Client: The target is deoxyuridine 5'-triphosphate nucleotidohydrolase from Alphaproteobacteria.

Target sequence: MLKIIIEKVSRSENFQIPKYHSENSSGLDIVADIKDPVNLNQNEIFLVPTGIRLKIPRGYEGQVRPRSGLALNHGITILNSPGTIDSDYRGEVKVILINHFSKKFTIKPKMRIGQIVFAPIVKVQLQLGDVNIFETKRSSKGFGSTGLE

Starting binder: RPRVHYDANGEIDRVLRRDLIAWVEENPDLVARLPYARPDDADDVVDAVASGRGSQAWFVAVIEAFKRELARRNQ

The predicted pose of the binder on its target:
């Protein structure tokens, strides 16, 4: 199991380490670390503090993803989804919410506002070449020799 | 004029998407030089912000820079 160091930067007495919603969830629930409710009007962007920093191991990334219920029912999404957190980022994790609906949405303290999914990244070395070297003549002829004459 | 909302600490907490994009359009070279920038092309920066393409670190830097500009304008 991948281990990630988490640092609490929240000043909240009631801070809790993020948890998976259920046994089969792919993402850790992230809650708003705000003292007072924030009203988010249509097309407003808010950098929601989460009160945490992460040390993600090299070879992995975090992705900040929206909650489907907030998107469907309230038009609340994450501006930069999938919000990649690179392994060298040491700032506070923030959830960048935007409200697409005309009705305002109120973000409350401790409200679940997103999730973080962790995934391995594959680094590649590209080599310039001919991608058709071992393909059949059908692939080449399908684009160049049939029907255009 | 951009609408400006302040939190209990006197910090700007919310910005309009339209105003953010307009600021990026006016300042593409500045935005391209912000920390954690992945787009190396100033022309690509506007599209990246408008489409939500970019890392957490870069988007935080972009939005924080815009909030600083709004704070400067309102002083």
């Amino acid at each position: 199991m991948l281990k990630i160091i988490i640092e609490k930067v929240s000043r909240s007495e009631n801070f809790q380490i993020p948890k998976y919603h259920s046994e089969n969830s792919s993402g850790l629930d992230i809650v708003a670390d705000i003292k007072d409710p924030v009203n988010l009007n249509q097309n407003e962007i808010f950098l929601v503090p989460t009160g945490i920093r992460l040390k993600i191991p090299r070879g992995y990334e975090g992705q900040v993803r929206p909650r489907s219920g907030l998107a469907l029912n309230h038009g609340i999404t994450i501006l930069n989804s999938p919000g990649t957190i690179d392994s060298d980022y040491r700032g506070e994790v923030k959830v960048i919410l935007i409200n697409h609906f005309s009705k305002k949405f109120t973000i409350k303290p401790k409200m679940r506002i997103g999730q973080i999914v962790f995934a391995p990244i594959v680094k590649v070395q590209l080599q310039l070449g001919d991608v058709n070297i071992f393909e059949t003549k059908r692939s080449s002829k399908g684009f160049g020799s049939t029907g255009l004459e | 004029r951009p609408r400006v909302h302040y939190d209990a600490n006197g910090e700007i907490d919310r910005v309009l998407r339209r105003d953010l994009i307009a600021w990026v359009e006016e300042n593409p070279d500045l935005v391209a030089r912000l920390p954690y920038a992945r787009p190396d092309d100033a022309d690509d920066v506007v599209d990246a912000v408008a489409s939500g393409r970019g890392s957490q670190a870069w988007f935080v830097a972009v939005i924080e820079a815009f909030k600083r500009e709004l704070a400067r304008r309102n002083q």

Consultant: All structures and outcomes here are computed predictions, untested by experiment.

Client: What does His5Ser + Arg18Asp + Pro28Ala do to the binder?

Consultant: It is predicted to bind better and becomes the running best. Loop residue Ser5 hydrogen-bonds to target Glu44, as histidine did, while positions 18 and 28 in helix 1 make no lasting target contact. Alanine may suit that helix better than proline, but the contacts don't explain the gain.

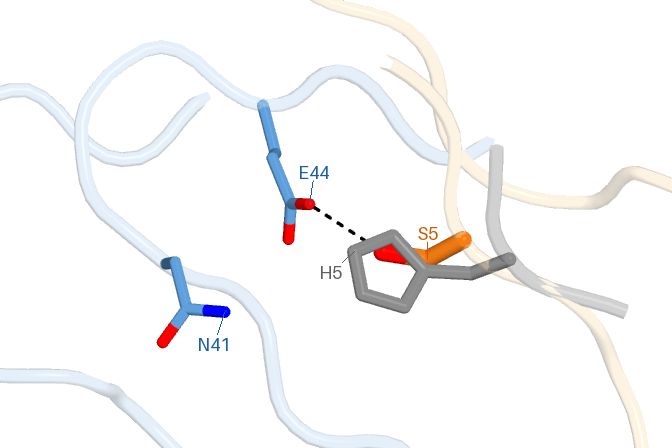
His5Ser beside target Asn41 and Glu44, with the old side chain gray, the new one orange and target residues blue. The close-ups each come from a single predicted structure, whose polar contacts are dashed; a bond that most other predictions lack is treated as absent in the text.

Client: Building on that, what about Arg14Thr + Leu20Trp + Gly54Thr?

Consultant: Predicted affinity is far lower. In the binder's loop, Arg14 lay across target Val38, Leu40, Glu44 and Phe46 and hydrogen-bonded to the Asn39 backbone. Threonine bonds to Glu44 but loses Val38 and Asn39, probably for lack of reach. Binder Trp20 gains packing against target Ile45 and Leu79, while Thr54 makes no steady contact.

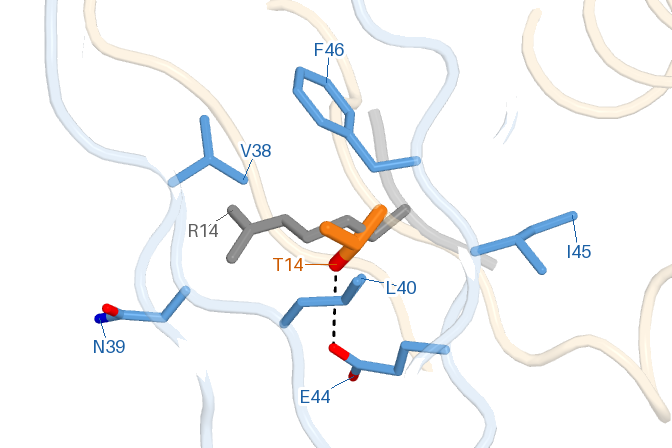
Arg14Thr with target Val38, Asn39, Leu40, Glu44 and Phe46.

Client: And Arg17Tyr + Phe59His?

Consultant: This scores below the running best. Tyr17, in helix 1, keeps the backbone bond to target Asn43 but trades target Ile45 for Leu79. In helix 4, His59 loses the Leu79 contact that phenylalanine made, perhaps because a polar ring suits leucine less well.

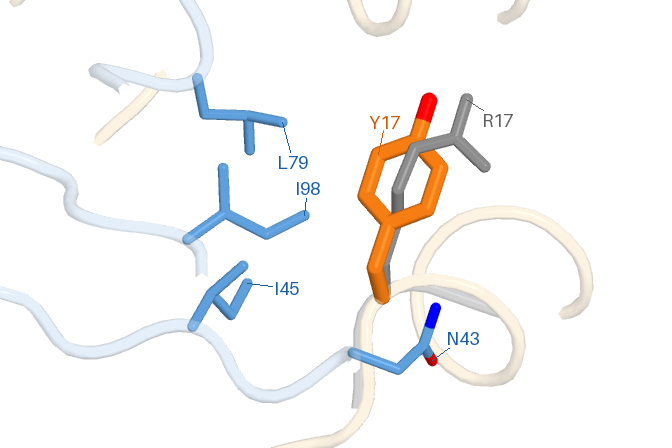
Arg17Tyr with target Asn43, Ile45, Leu79 and Ile98.

Client: How does Arg14Ile + Arg17Glu + Ala57Ser fare?

Consultant: It is predicted to bind much worse. Ile14 retains arginine's packing but cannot offer a side-chain hydrogen bond to target Asn39. Binder Glu17 and Ser57 keep their contacts, though Ser5 again loses target Glu44. Hydrophobic coverage alone may be insufficient at 14, but the charge reversal at 17 could also matter.

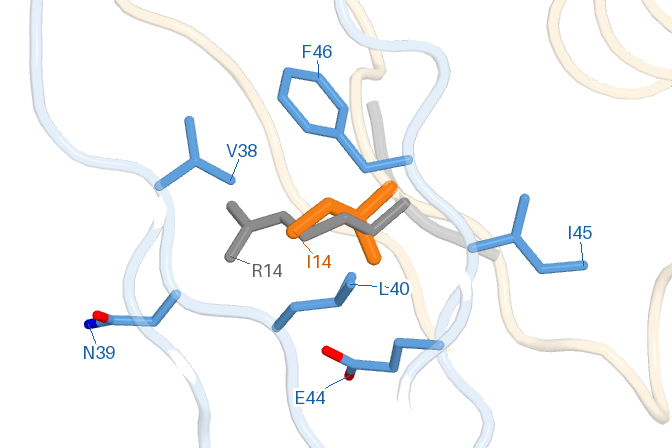
Arg14Ile with target Val38, Asn39, Leu40, Glu44 and Phe46.

Client: What happens with Gln56Asn + Leu70Val?

Consultant: Predicted affinity increases, making this the running best. Both sit in helix 4. Asn56 gives up glutamine's packing against target Ile85, Tyr89, Val93 and Lys94, keeps the bonds to the Thr84 and Lys94 backbones, and adds a hydrogen bond to Asn80. Position 70 stays off the interface, so the shorter amide's polar fit is a plausible cause, though it is not tested alone.

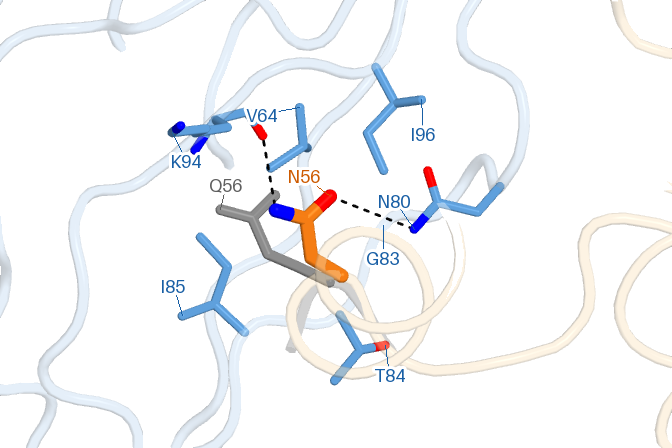
Gln56Asn with target Asn80, Thr84, Ile85 and Lys94.

Client: From there, Leu16Arg + Arg17Ile + Gly54His?

Consultant: Predicted affinity decreases. The binder's Leu16, a loop residue, rested against target Asn43 and Glu44, which arginine only grazes. Ile17 preserves the old contacts and His54 remains peripheral, so looser packing at 16 may be the cost.

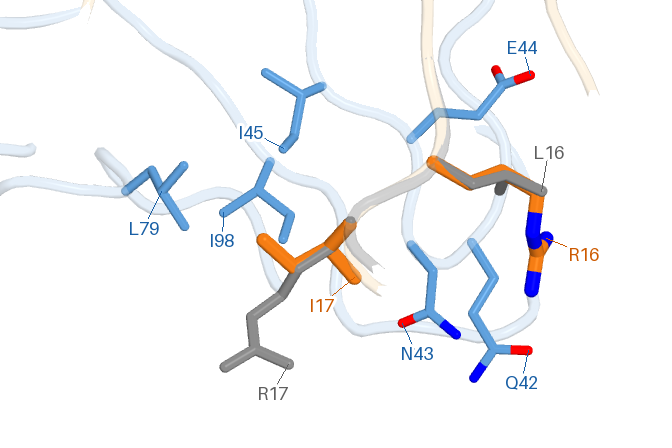
Arg17Ile and Leu16Arg with target Gln42, Asn43, Glu44, Ile45 and Ile98.

Client: What about Leu20Phe + Ile63Leu?

Consultant: The pair is predicted to bind worse. Ile63, in helix 4, spanned target Leu47 and Ile96; leucine shifts from Leu47 to Ile45, and binder Asn56 loses its bond to target Asn80. Phe20 only skims the surface. Side-chain shape seems to matter on this hydrophobic patch.

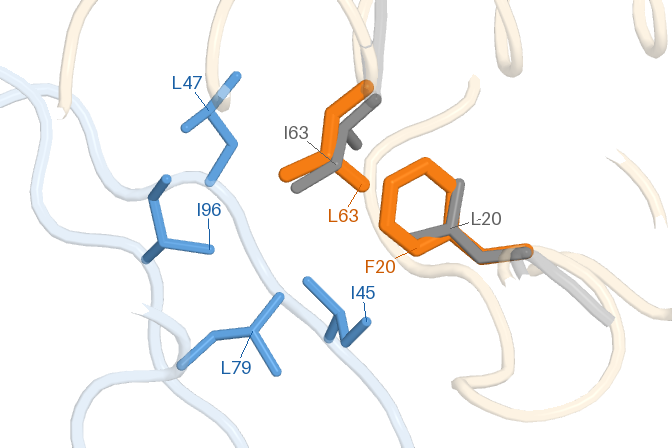
Ile63Leu and Leu20Phe with target Ile45, Leu47, Leu79 and Ile96.

Client: And Arg17Leu + Asn56Arg?

Consultant: That scores far below the running best. Leu17 keeps its contacts and adds target Leu79. Arg56 lies against target Gly83 and Thr84 but forfeits the hydrogen bonds to Asn80 and Thr84, suggesting it is too long for this polar site.

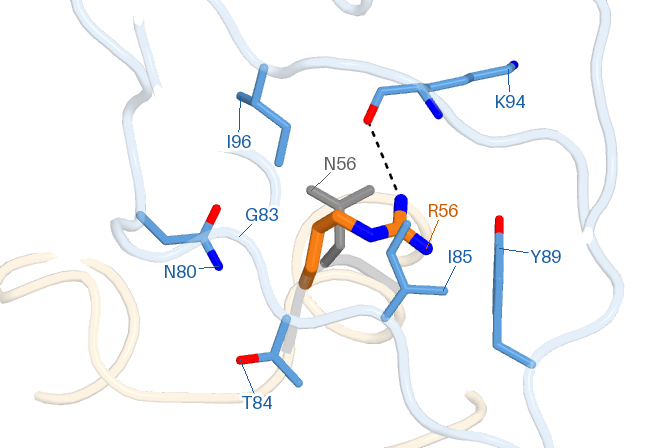
Asn56Arg with target Asn80, Gly83, Thr84 and Lys94.

Client: What comes of Asp13Val + Ala57Pro + Glu64Gln?

Consultant: Predicted affinity decreases sharply. Loop residue Val13 adds target Val38 to its Phe46 contact, but binder Arg14 loses Phe46 while forming a salt bridge with target Glu44. Gln64 loosens from target Leu47. Pro57 still meets target Tyr89, yet may distort helix 4, where neighboring Asn56 loses target Asn80.

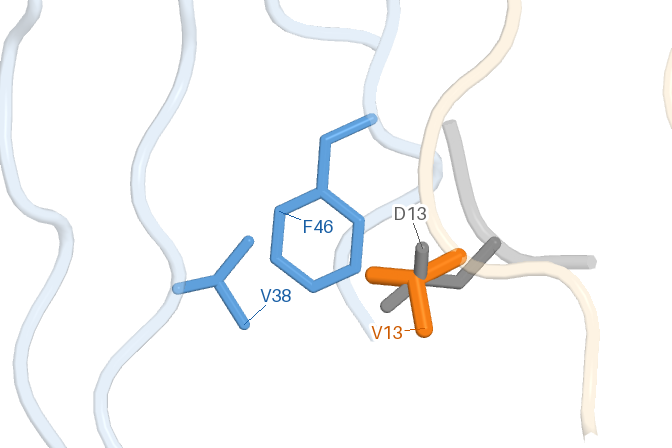
Asp13Val with target Val38 and Phe46.

Client: How about Ser55Leu + Ile63Phe?

Consultant: Predicted affinity is lower. Leu55, in a loop, makes fuller contact with target Thr84 and Asp86, but Phe63 loses target Ile96. Binder Val60 and Glu64 also leave target Leu47, and Asn56 loses target Asn80, as though the ring displaces helix 4.

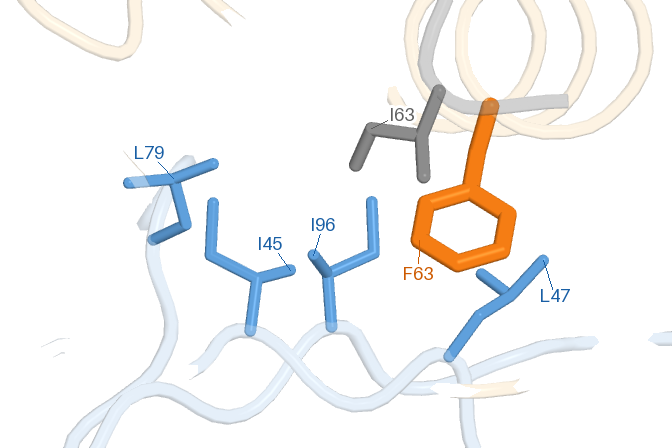
Ile63Phe with target Ile45, Leu47, Leu79 and Ile96.

Client: What does Arg38His + Gly52Ile do?

Consultant: The binder is predicted to bind far worse. Its loop residue Arg38 formed a salt bridge with target Asp86, which the shorter, mostly neutral histidine loses. Ile52 presses against target Asn80, where glycine made only light contact, and binder Phe59 loses target Leu79. Lost charge pairing or crowding could be responsible.

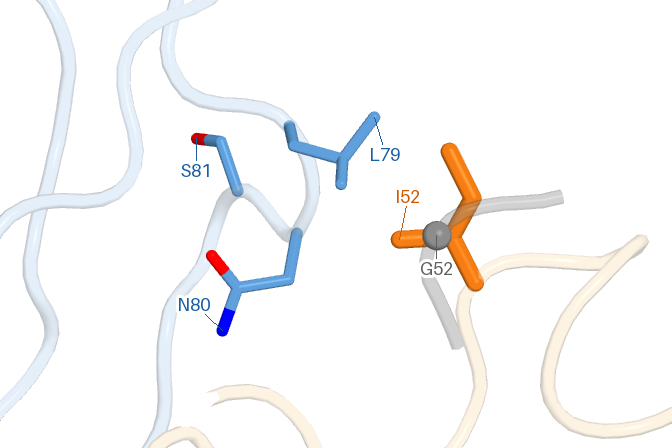
Gly52Ile with target Leu79, Asn80 and Ser81.

Client: And Asp13Tyr + Leu16Asn?

Consultant: This scores below the running best. Tyr13 adds target Val38, as valine did, and binder Arg14 again pairs with target Glu44. Asn16, however, loses Glu44 and only brushes target Asn43. Both polar replacements at 16 pack less well, hinting that leucine's nonpolar bulk is useful.

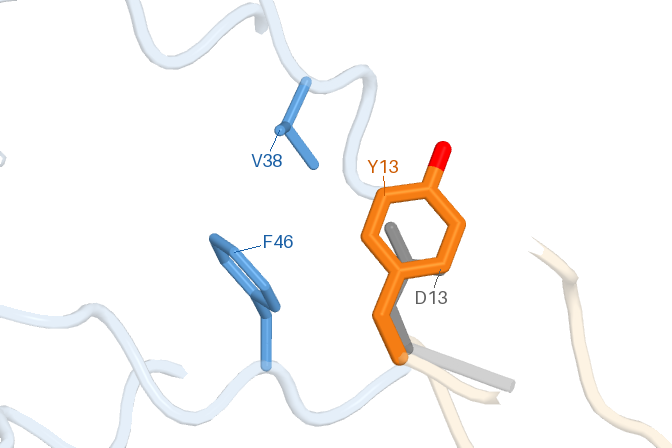
Asp13Tyr with target Val38 and Phe46.

Client: What about Arg14Ala + Arg17Val + Phe59Tyr?

Consultant: Predicted affinity is much lower. Ala14 retains only target Glu44, abandoning Val38, Asn39, Leu40 and Phe46. Val17 keeps the old contacts, while Tyr59, like histidine, loses target Leu79. Every replacement at 14 drops the Asn39 bond, which suggests that arginine's polar tip matters.

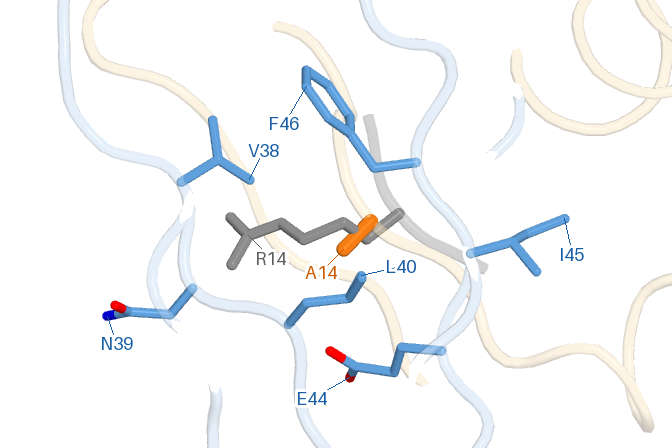
Arg14Ala with target Val38, Asn39, Leu40, Glu44 and Phe46.

Client: How does Tyr36Pro + Val60Thr + Ile63Met compare?

Consultant: It scores far below the running best. Loop residue Pro36 loses tyrosine's contact with target Tyr89, and binder Arg38 loses its bridge to target Asp86, so that loop may have shifted. Thr60 still meets target Leu47, while Met63 exchanges target Ile96 for Ile45.

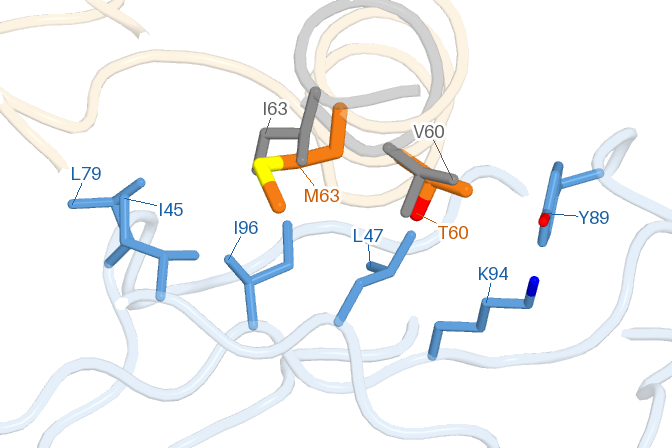
Ile63Met and Val60Thr with target Ile45, Leu47 and Ile96.

Client: And Gly52Gln + Gly54Val + Lys67Arg?

Consultant: Predicted affinity decreases greatly. Gln52 settles against target Leu79, Val54 stays marginal, and Arg67 in helix 4 puts positive charge near target Lys94. Repulsion may contribute, as may losing glycines that allow backbone shapes other residues resist.

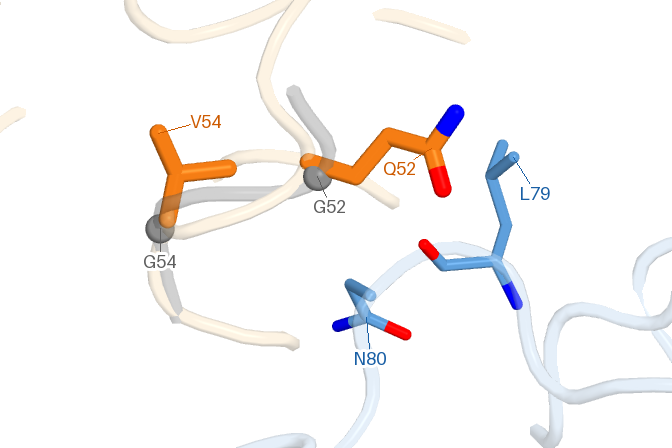
Gly52Gln and Gly54Val with target Leu79 and Asn80.

Client: What happens with Ala57Phe + Phe59Val + Glu64Asn?

Consultant: It is predicted to bind far worse. These helix 4 positions contacted target Tyr89, Leu79, Asn80, Ile96 and Leu47, but the variant cannot be placed reliably on the target, so no new contacts can be read to explain the loss.

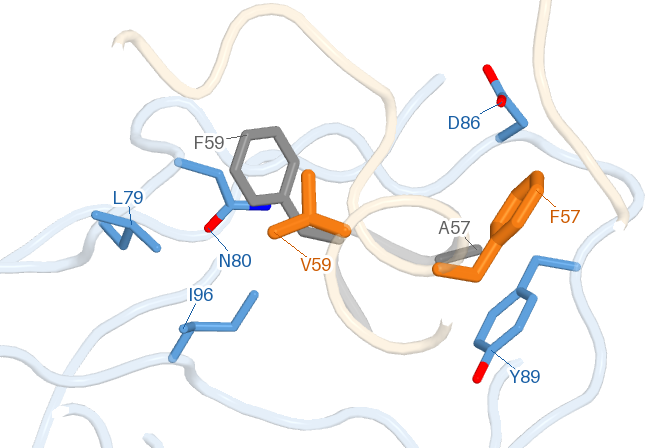
Phe59Val and Ala57Phe with target Leu79, Asn80, Tyr89 and Ile96.

Client: And Asn56Tyr + Ala57Gln?

Consultant: Predicted affinity is far lower. Tyr56 lies against target Asn80, Gly83, Lys94 and Ile96 and bonds to the Lys94 and Ile96 backbones. Like arginine, though, it loses the hydrogen bonds to Asn80 and Thr84. Gln57 still meets target Tyr89. Broader contact apparently cannot replace the small amide's fit.

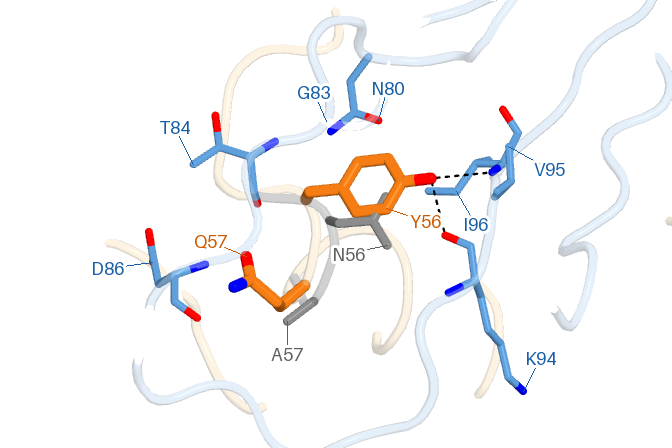
Asn56Tyr and Ala57Gln with target Asn80, Gly83, Thr84, Lys94 and Ile96.

Client: Which design is best overall?

Consultant: The one from round five, carrying His5Ser + Arg18Asp + Pro28Ala + Gln56Asn + Leu70Val. It is predicted to bind far better than the start, with a confidently modelled interface.

Its sequence: RPRVSYDANGEIDRVLRDDLIAWVEENADLVARLPYARPDDADDVVDAVASGRGSNAWFVAVIEAFKREVARRNQ

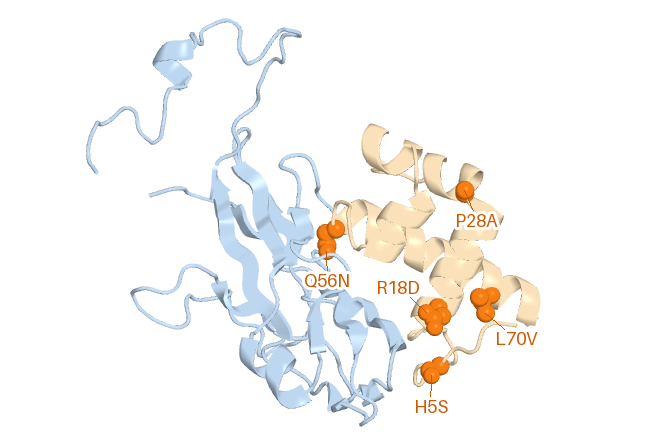
The final complex, with the target pale blue, the binder pale orange and side chains that differ from the start as orange spheres.

Client: What does this target want from a binder?

Consultant: The changes came in groups, so individual preferences are inferences. Along the target strand from Asn43 to Leu47, the predictions favor backbone pairing through binder Val15 and Arg17, nonpolar Leu16, and Arg14, long enough to cover target Phe46 and bond to Asn39. Every design replacing Arg17 scores below the running best, although its backbone bond survives.

In helix 4, they favor a small amide at 56 for target Asn80, Thr84 and Lys94, with small Ala57 beside target Tyr89. Hydrophobic Phe59, Val60 and Ile63 cover target Leu79, Leu47 and Ile96. From a binder loop, aromatic Tyr36 meets target Tyr89 and positive Arg38 pairs with target Asp86.

The predictions disfavor shortening binder Arg14, bulk at 56, polar rings at 59, reshaping Ile63, replacing Gly52 or Gly54, and bringing positive charge closer to target Lys94. They give little reward for extra packing that costs existing hydrogen bonds.